Interviewer: Which surface of the target does the binder cover?

Designer: The target is a bacterial enzyme of folate synthesis, 2-amino-4-hydroxy-6-hydroxymethyldihydropteridine pyrophosphokinase. Our 73-residue minibinder covers one helix, its neighbouring loops and the start of the chain, a surface mixing acidic and hydrophobic side chains. Every structure and outcome here is computed from modelled interfaces, not measured.

Interviewer: The target sequence is MPEQYTAYLSIGSNRGSKADNLDQALAELEKQDHTRIITVSPYYRTEPRDYADQDWFVNAVVKIRTILAPDDLLGYLKSIEKRIDTEGKPFRYGPRVIDLDIVLYDTLVLRSEELDIPHPKMHERGFVLQPLCDIDPHILHPVLNKTCNTLLDEIKINENQGIIPFNNSDLKN

The starting design is MDSRQAIRLYFEIKREARDPREHLRKLRERLPDEREFREFGRLIEENSDYFLAGAKKSRRYFEEFMRLLRREQ

The predicted pose of the binder on its target:
């Protein structure tokens, strides 16, 4: 019996039917038997930090169980991004329809050419920390040795804007 | 065997194998029936794009595994 590992993914979209793109990513994640979803955070509407013509995002965090090693999990996520992106556009250079990133993989600390875990900017990103805290507020960042709640509090002092719940009650139309 | 089962089996064995040669040996142990072994190869070949999207290490491992597998098909 292969050992299963716990990972936390950040998912986001700023193009097309943004929430539908997240829904499609979740469905894709469960199409293979090696990975299953444990918990999905609420969806959030977030304002982009950059001023370069970006639309707002829908973001969430997903807790999964998987038998995939980190590099194979990265490959799986990239295959999902490509599948969703290809269905949405005919050319290579446009903005991505969906982004899937590994935030945490158990307590692993990994630094490599193609993959860094914990995600190197997770502690600076409210659109990661808020939904992560919704799932596991006490999860420890294995490098910084601070909980998600502590990290979220620290950034709210400086970046307390642009992240609003995007839930079904807000869309009761 | 369907593609979901084949892909899962590939990764189950990869977790326990040190390299593609050992991976193929373990695969033969898990699929001693020749028809199932050939079907596994067909299914993985049909889904190769899934494996080629990965990180360089994962891609190179897969490519060597497929090279070895094709010699036995």

How do they meet?

Designer: The binder's first helix runs past target Pro2, Asp33, His34, Ile67, Leu68 and Asp72. Its third and fourth helices, with the loop between them, meet the target helix around Asp71 to Ser79 and reach target Glu113 and Glu114. This is our best design so far, and each mutation is made on whichever design holds that place.

Interviewer: Is the S58Y design predicted to bind more strongly than the start?

Designer: No, far more weakly. Binder Ser58, in the fourth helix, hydrogen-bonds to target Asp71 and Asp72. With tyrosine, no reliable bound arrangement emerges. A bulky ring probably cannot fit where the small hydroxyl does.

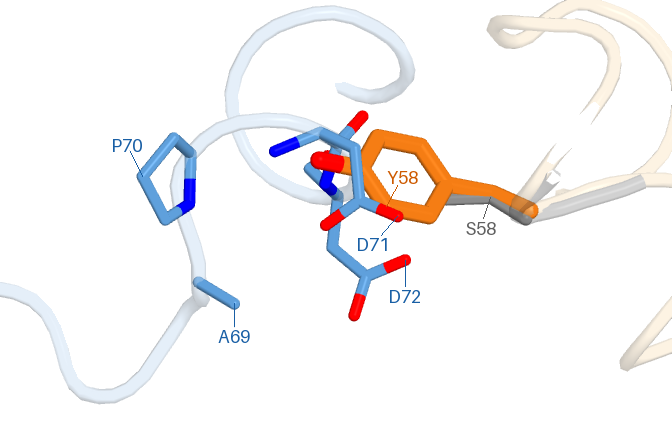
S58Y laid onto the earlier design's pose near target Asp71 and Asp72, with the old side chain gray, the new one orange and target residues blue. Only one of the repeated predictions is pictured each time, with dashes for its possible hydrogen bonds; the description keeps to bonds found in a majority of the models.

Interviewer: Does R15K, in the first helix, gain or lose predicted affinity?

Designer: It loses affinity. Binder Arg15 lies against target Tyr5 and Ile67 and hydrogen-bonds to Tyr5. Lysine touches both but bonds to the backbone of target Glu3 instead. Keeping the positive charge is apparently not enough.

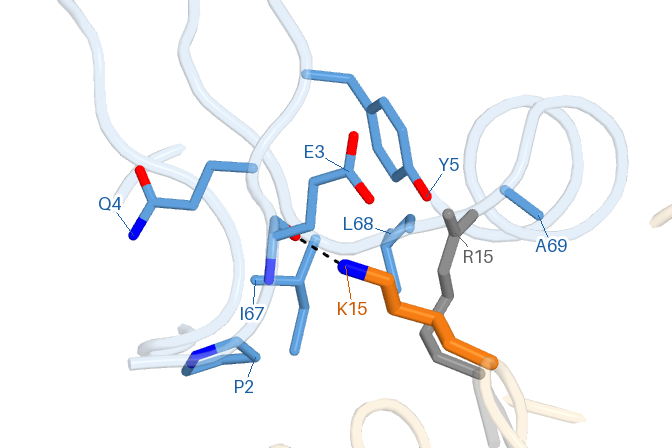
R15K beside target Glu3, Tyr5 and Ile67.

Interviewer: I need something at least as good as the best design so far. Does F11L with A55G clear that bar?

Designer: No, it is predicted to fall far short. Binder Phe11, in the first helix, rests against target His34, Leu68 and Asp72, while binder Ala55, in the loop, touches target Leu74. The double mutant has no dependable placement, and neither mutation can be blamed alone.

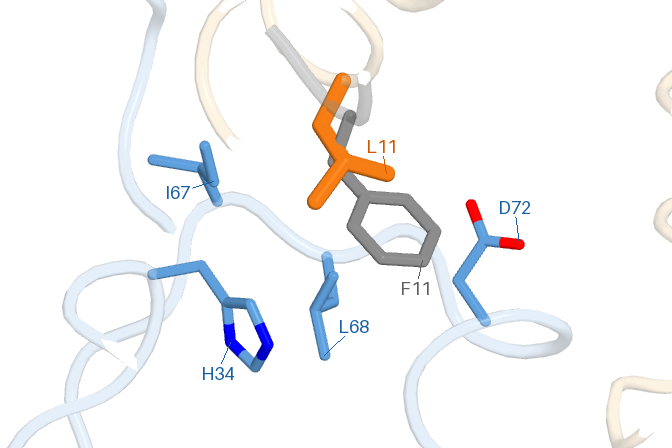
F11L with target His34, Ile67, Leu68 and Asp72.

Interviewer: Is R15Q favourable or unfavourable for binding?

Designer: Favourable in the prediction, so it becomes the best design so far. Glutamine gives up target Tyr5, settles against target Pro2 and Glu3, and hydrogen-bonds to the backbones of Glu3 and Ile67. Binder Phe11 also gains target Ile67, and binder Ala55 gains target Asp71. An amide can both donate and accept hydrogen bonds, which may suit this exposed backbone better than either longer, charged side chain.

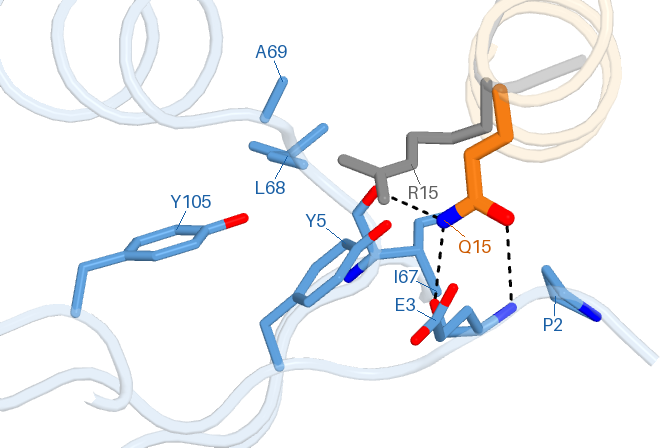
R15Q among target Pro2, Glu3, Tyr5 and Ile67.

Interviewer: Sum up what R4K with E45R does to binding.

Designer: Predicted binding is greatly reduced. In the first helix, binder Lys4 still touches target Asp33 but lacks arginine's hydrogen bond to the backbone of target Lys31. Binder position 45, in the third helix, has no lasting target contact with either residue. The lost bond or the charge reversal could be responsible.

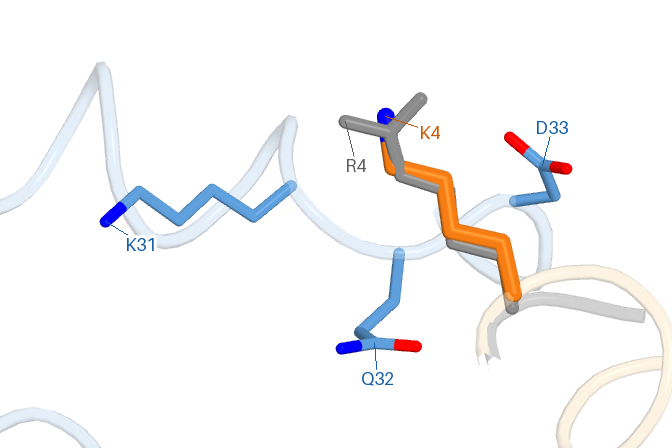
R4K near target Lys31, Gln32 and Asp33.

Interviewer: Should A53N bind more strongly than the best design so far?

Designer: No, it is modelled as much weaker. Binder Ala53, in the third helix, touches target Ser79. Asparagine keeps that and adds a hydrogen bond to target Lys82, but binder Ser58 loses its bonds to the backbones of target Asp71 and Asp72. The larger side chain may nudge the binder out of register.

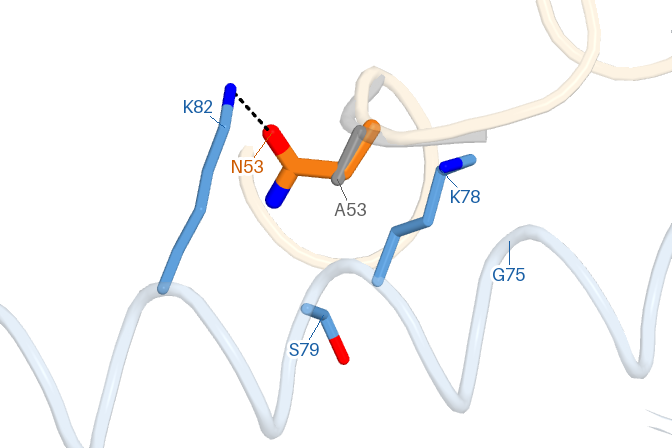
A53N beside target Ser79 and Lys82.

Interviewer: Does F11Y gain or lose affinity?

Designer: It loses a great deal of predicted affinity. Tyrosine touches the same target residues as phenylalanine: His34, Ile67, Leu68 and Asp72. Binder Tyr50, however, trades its hydrogen bond to target His34 for one to target Arg83. The added hydroxyl may sit poorly on this partly hydrophobic patch and disturb its neighbours.

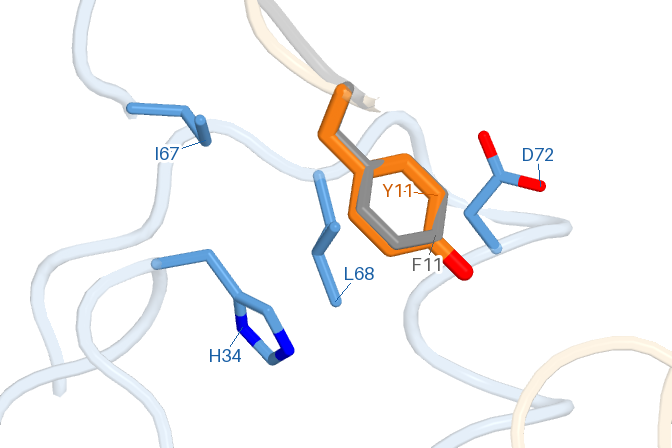
F11Y against target His34, Ile67, Leu68 and Asp72.

Interviewer: Does K14I at least match the best design so far?

Designer: No, its predicted binding falls far short. Binder Lys14, in the first helix, forms a salt bridge with target Asp72. Isoleucine cannot, and the binder adopts a different pose in which Ile14 only grazes target Thr39. That suggests the charge pair helps position the binder.

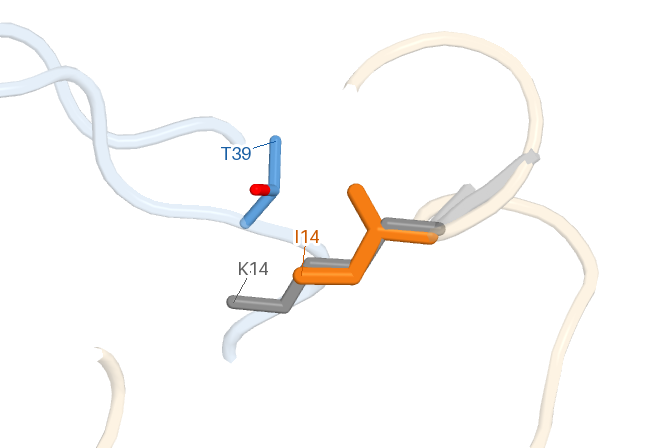
K14I near target Thr39, with the old binder laid onto the new pose.

Interviewer: Is F11V with A55G favourable or unfavourable?

Designer: It is computed to be favourable, and both mutations join R15Q in the best design so far. Binder Val11 keeps target Ile67 and Leu68 but releases His34 and Asp72. Binder Gly55 only brushes target Asp71, Leu74 and Glu114, where alanine rested on Asp71.

Nearby contacts shift too. Binder Arg8 gains target Ile67, binder Ser58 rests against target Asp71, and binder Ala53 moves from target Ser79 to Gly75. Binder Arg4 and Lys14 ease away from target Asp33 and Asp72, respectively. Smaller side chains may let the binder reseat, but neither mutation earns the credit alone. The earlier leucine pairing also lacked R15Q, so it gives no clean comparison.

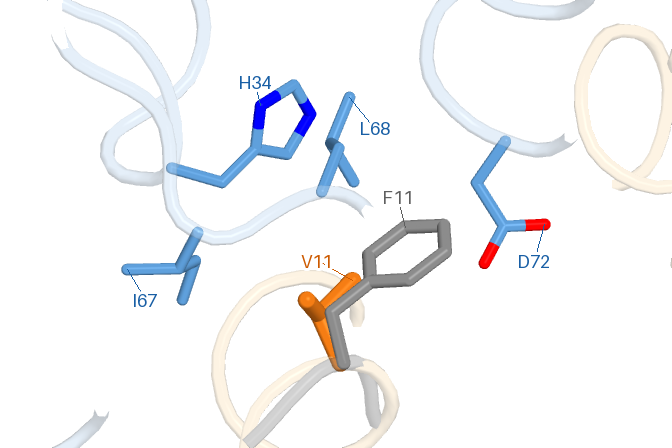
F11V with target His34, Ile67, Leu68 and Asp72.

Interviewer: What is the binding consequence of R4Y with S58N?

Designer: Sharply reduced binding is predicted. Binder Arg4 now only skims target Lys31 to Asp33, while binder Ser58 touches target Asp71 and hydrogen-bonds to Asp72. The mutant finds no convincing pose. Enlarging position 58 may again be the trouble, but losing the arginine could also matter.

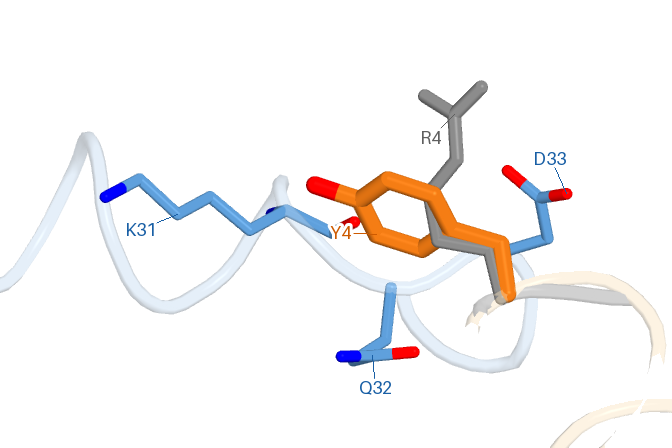
R4Y laid onto the earlier design's pose near target Lys31, Gln32 and Asp33.

Interviewer: Is Y50M a stronger binder than the best design so far?

Designer: Yes, it is predicted to be stronger, and it is carried forward. Binder Tyr50, in the third helix, hydrogen-bonds to target His34 and lies along target Gly75, Tyr76 and Ser79. Methionine drops the bond and nestles against target Leu68 and Tyr76. A flexible, nonpolar chain seems to fit this hydrophobic spot better than a rigid ring.

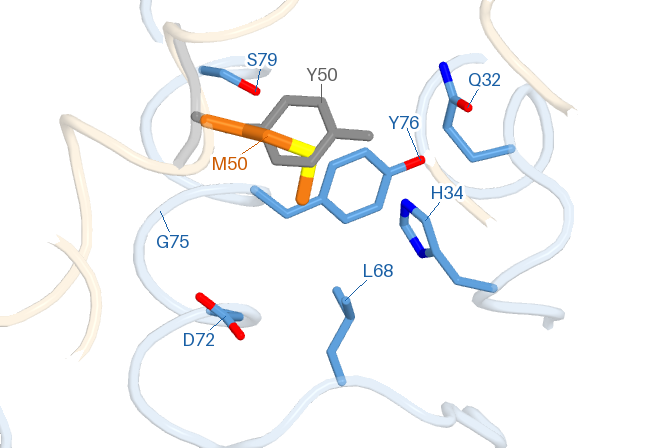
Y50M among target His34, Leu68, Gly75, Tyr76 and Ser79.

Interviewer: Does G55R gain or lose affinity?

Designer: The model has it losing heavily. Where binder Gly55 makes only glancing contact, arginine forms salt bridges with target Asp71 and Glu114 and touches target Leu115. Yet binder Lys56 loses its salt bridge to target Glu113, and binder Arg8 its contact with target Asp33. A long side chain in this loop may displace more than it adds.

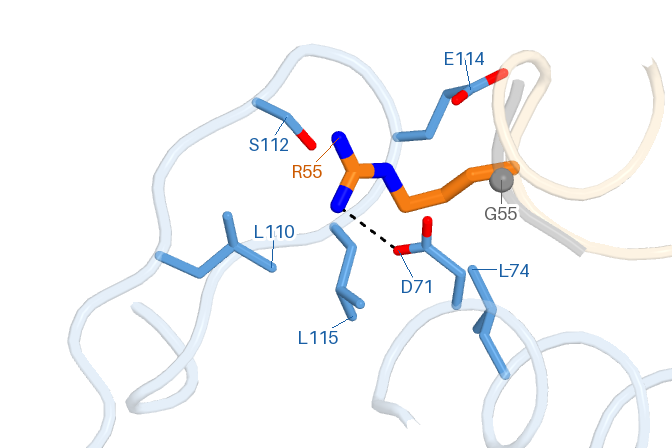
G55R near target Asp71, Glu114 and Leu115.

Interviewer: Does F51Y reach the standard of the best design so far?

Designer: No, it is expected to fall far below it. Binder Phe51, in the third helix, leans on target Asp72, whereas tyrosine keeps no consistent target contact. The hydroxyl may be hard to accommodate, though one lost contact hardly explains so large a drop.

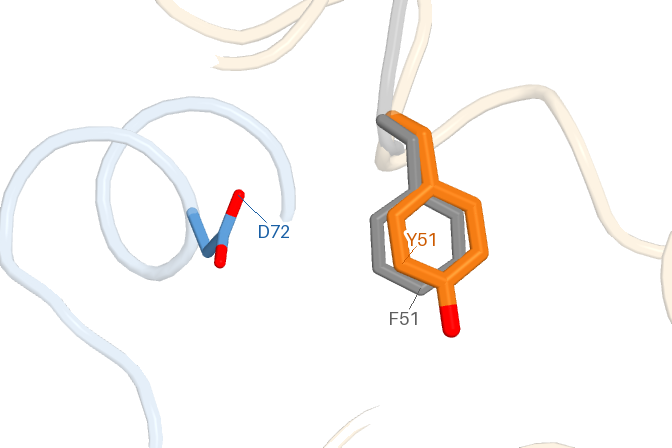
F51Y beside target Asp72.

Interviewer: Is K57R favourable or unfavourable?

Designer: Neither; it looks neutral in the prediction, so lysine stays. At binder position 57, in the fourth helix, both residues merely graze target Asp71. Exchanging positive side chains at the rim seems to matter little.

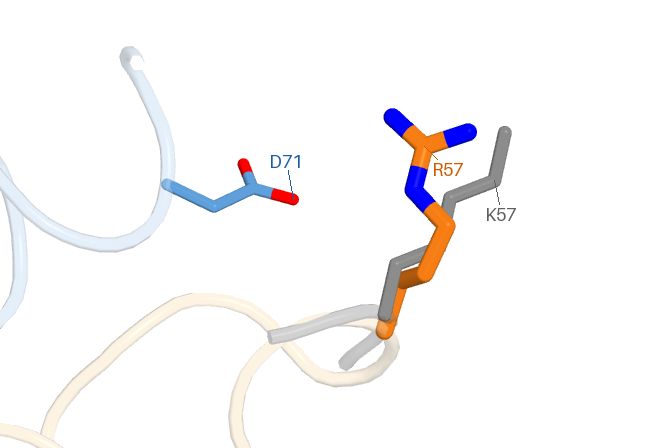
K57R near target Asp71.

Interviewer: How would you summarise the effect of G54D?

Designer: Computed binding is much reduced. Binder Gly54, in the loop, lightly touches target Asp71 and Gly75, while aspartate only brushes target Lys78 and Glu114. It adds negative charge near an acidic surface and restricts the loop's backbone, either of which could hurt.

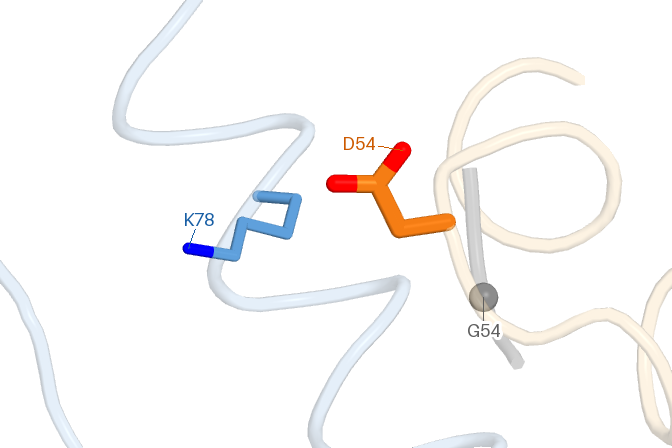
G54D near target Lys78, with the old binder laid onto the new pose.

Interviewer: Is V11W with S58Y stronger than the best design so far?

Designer: No, it is predicted to be far weaker. Large rings replace binder Val11, against target Ile67 and Leu68, and binder Ser58, against target Asp71 and Asp72. No trustworthy pose results. S58Y was already damaging alone, so this says little about tryptophan.

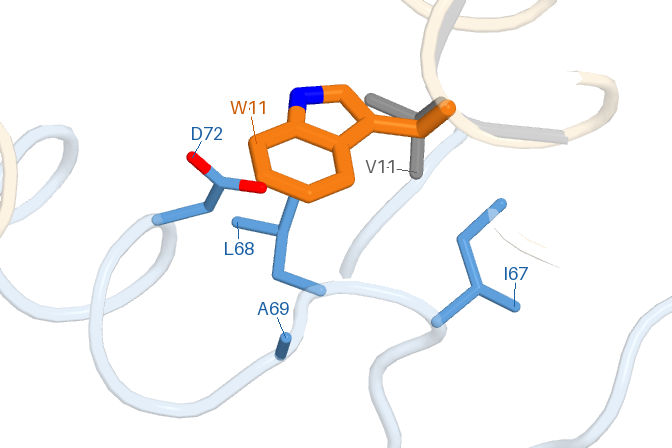
V11W laid onto the earlier design's pose near target Ile67, Leu68 and Asp72.

Interviewer: Does E12R gain or lose affinity?

Designer: It loses predicted affinity. At binder position 12, in the first helix, glutamate and arginine both touch target Pro2, but with arginine, binder Gln15 no longer rests against target Glu3. The mutation may unsettle that neighbour.

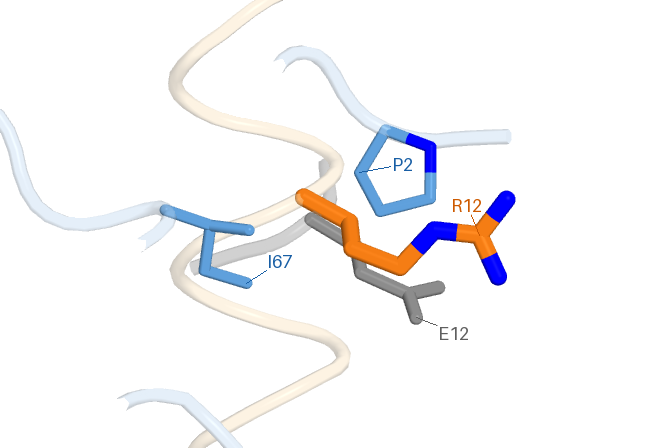
E12R beside target Pro2 and Ile67.

Interviewer: Which design is best overall?

Designer: The one carrying F11V, R15Q, Y50M and A55G. Its predicted binding is far better than the start's, and its interface is modelled with confidence.

Its sequence is MDSRQAIRLYVEIKQEARDPREHLRKLRERLPDEREFREFGRLIEENSDMFLAGGKKSRRYFEEFMRLLRREQ

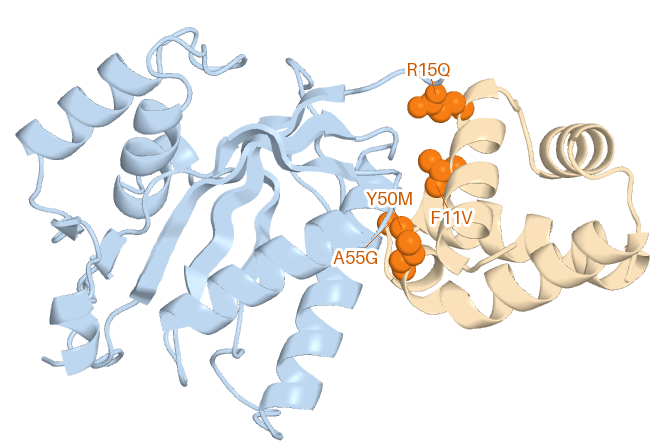
The final complex, with the target pale blue, the binder pale orange and side chains that differ from the start as orange spheres.

Interviewer: What does this target want from a binder?

Designer: The predictions favour a compact nonpolar centre: binder Val11 against target Ile67 and Leu68, and binder Met50 against target Leu68 and Tyr76. Binder Phe51 rests on target Asp72, and binder Gln15 supplies an amide for the backbones of target Glu3 and Ile67, with binder Glu12 alongside on target Pro2.

Around that centre, they favour positive charges facing acids: binder Arg4 and Arg8 at target Asp33, binder Lys14 at target Asp72, and binder Lys56 at target Glu113. Along the target helix they favour small residues, namely binder Ala53, Gly54, Gly55 and Ser58, whose hydroxyl can bond to target Asp72.

They disfavour enlarging those small residues, placing tyrosine at binder position 11 or 51, and removing the charge at 14. A new hydrogen bond or salt bridge can accompany weaker predicted binding when existing contacts are lost.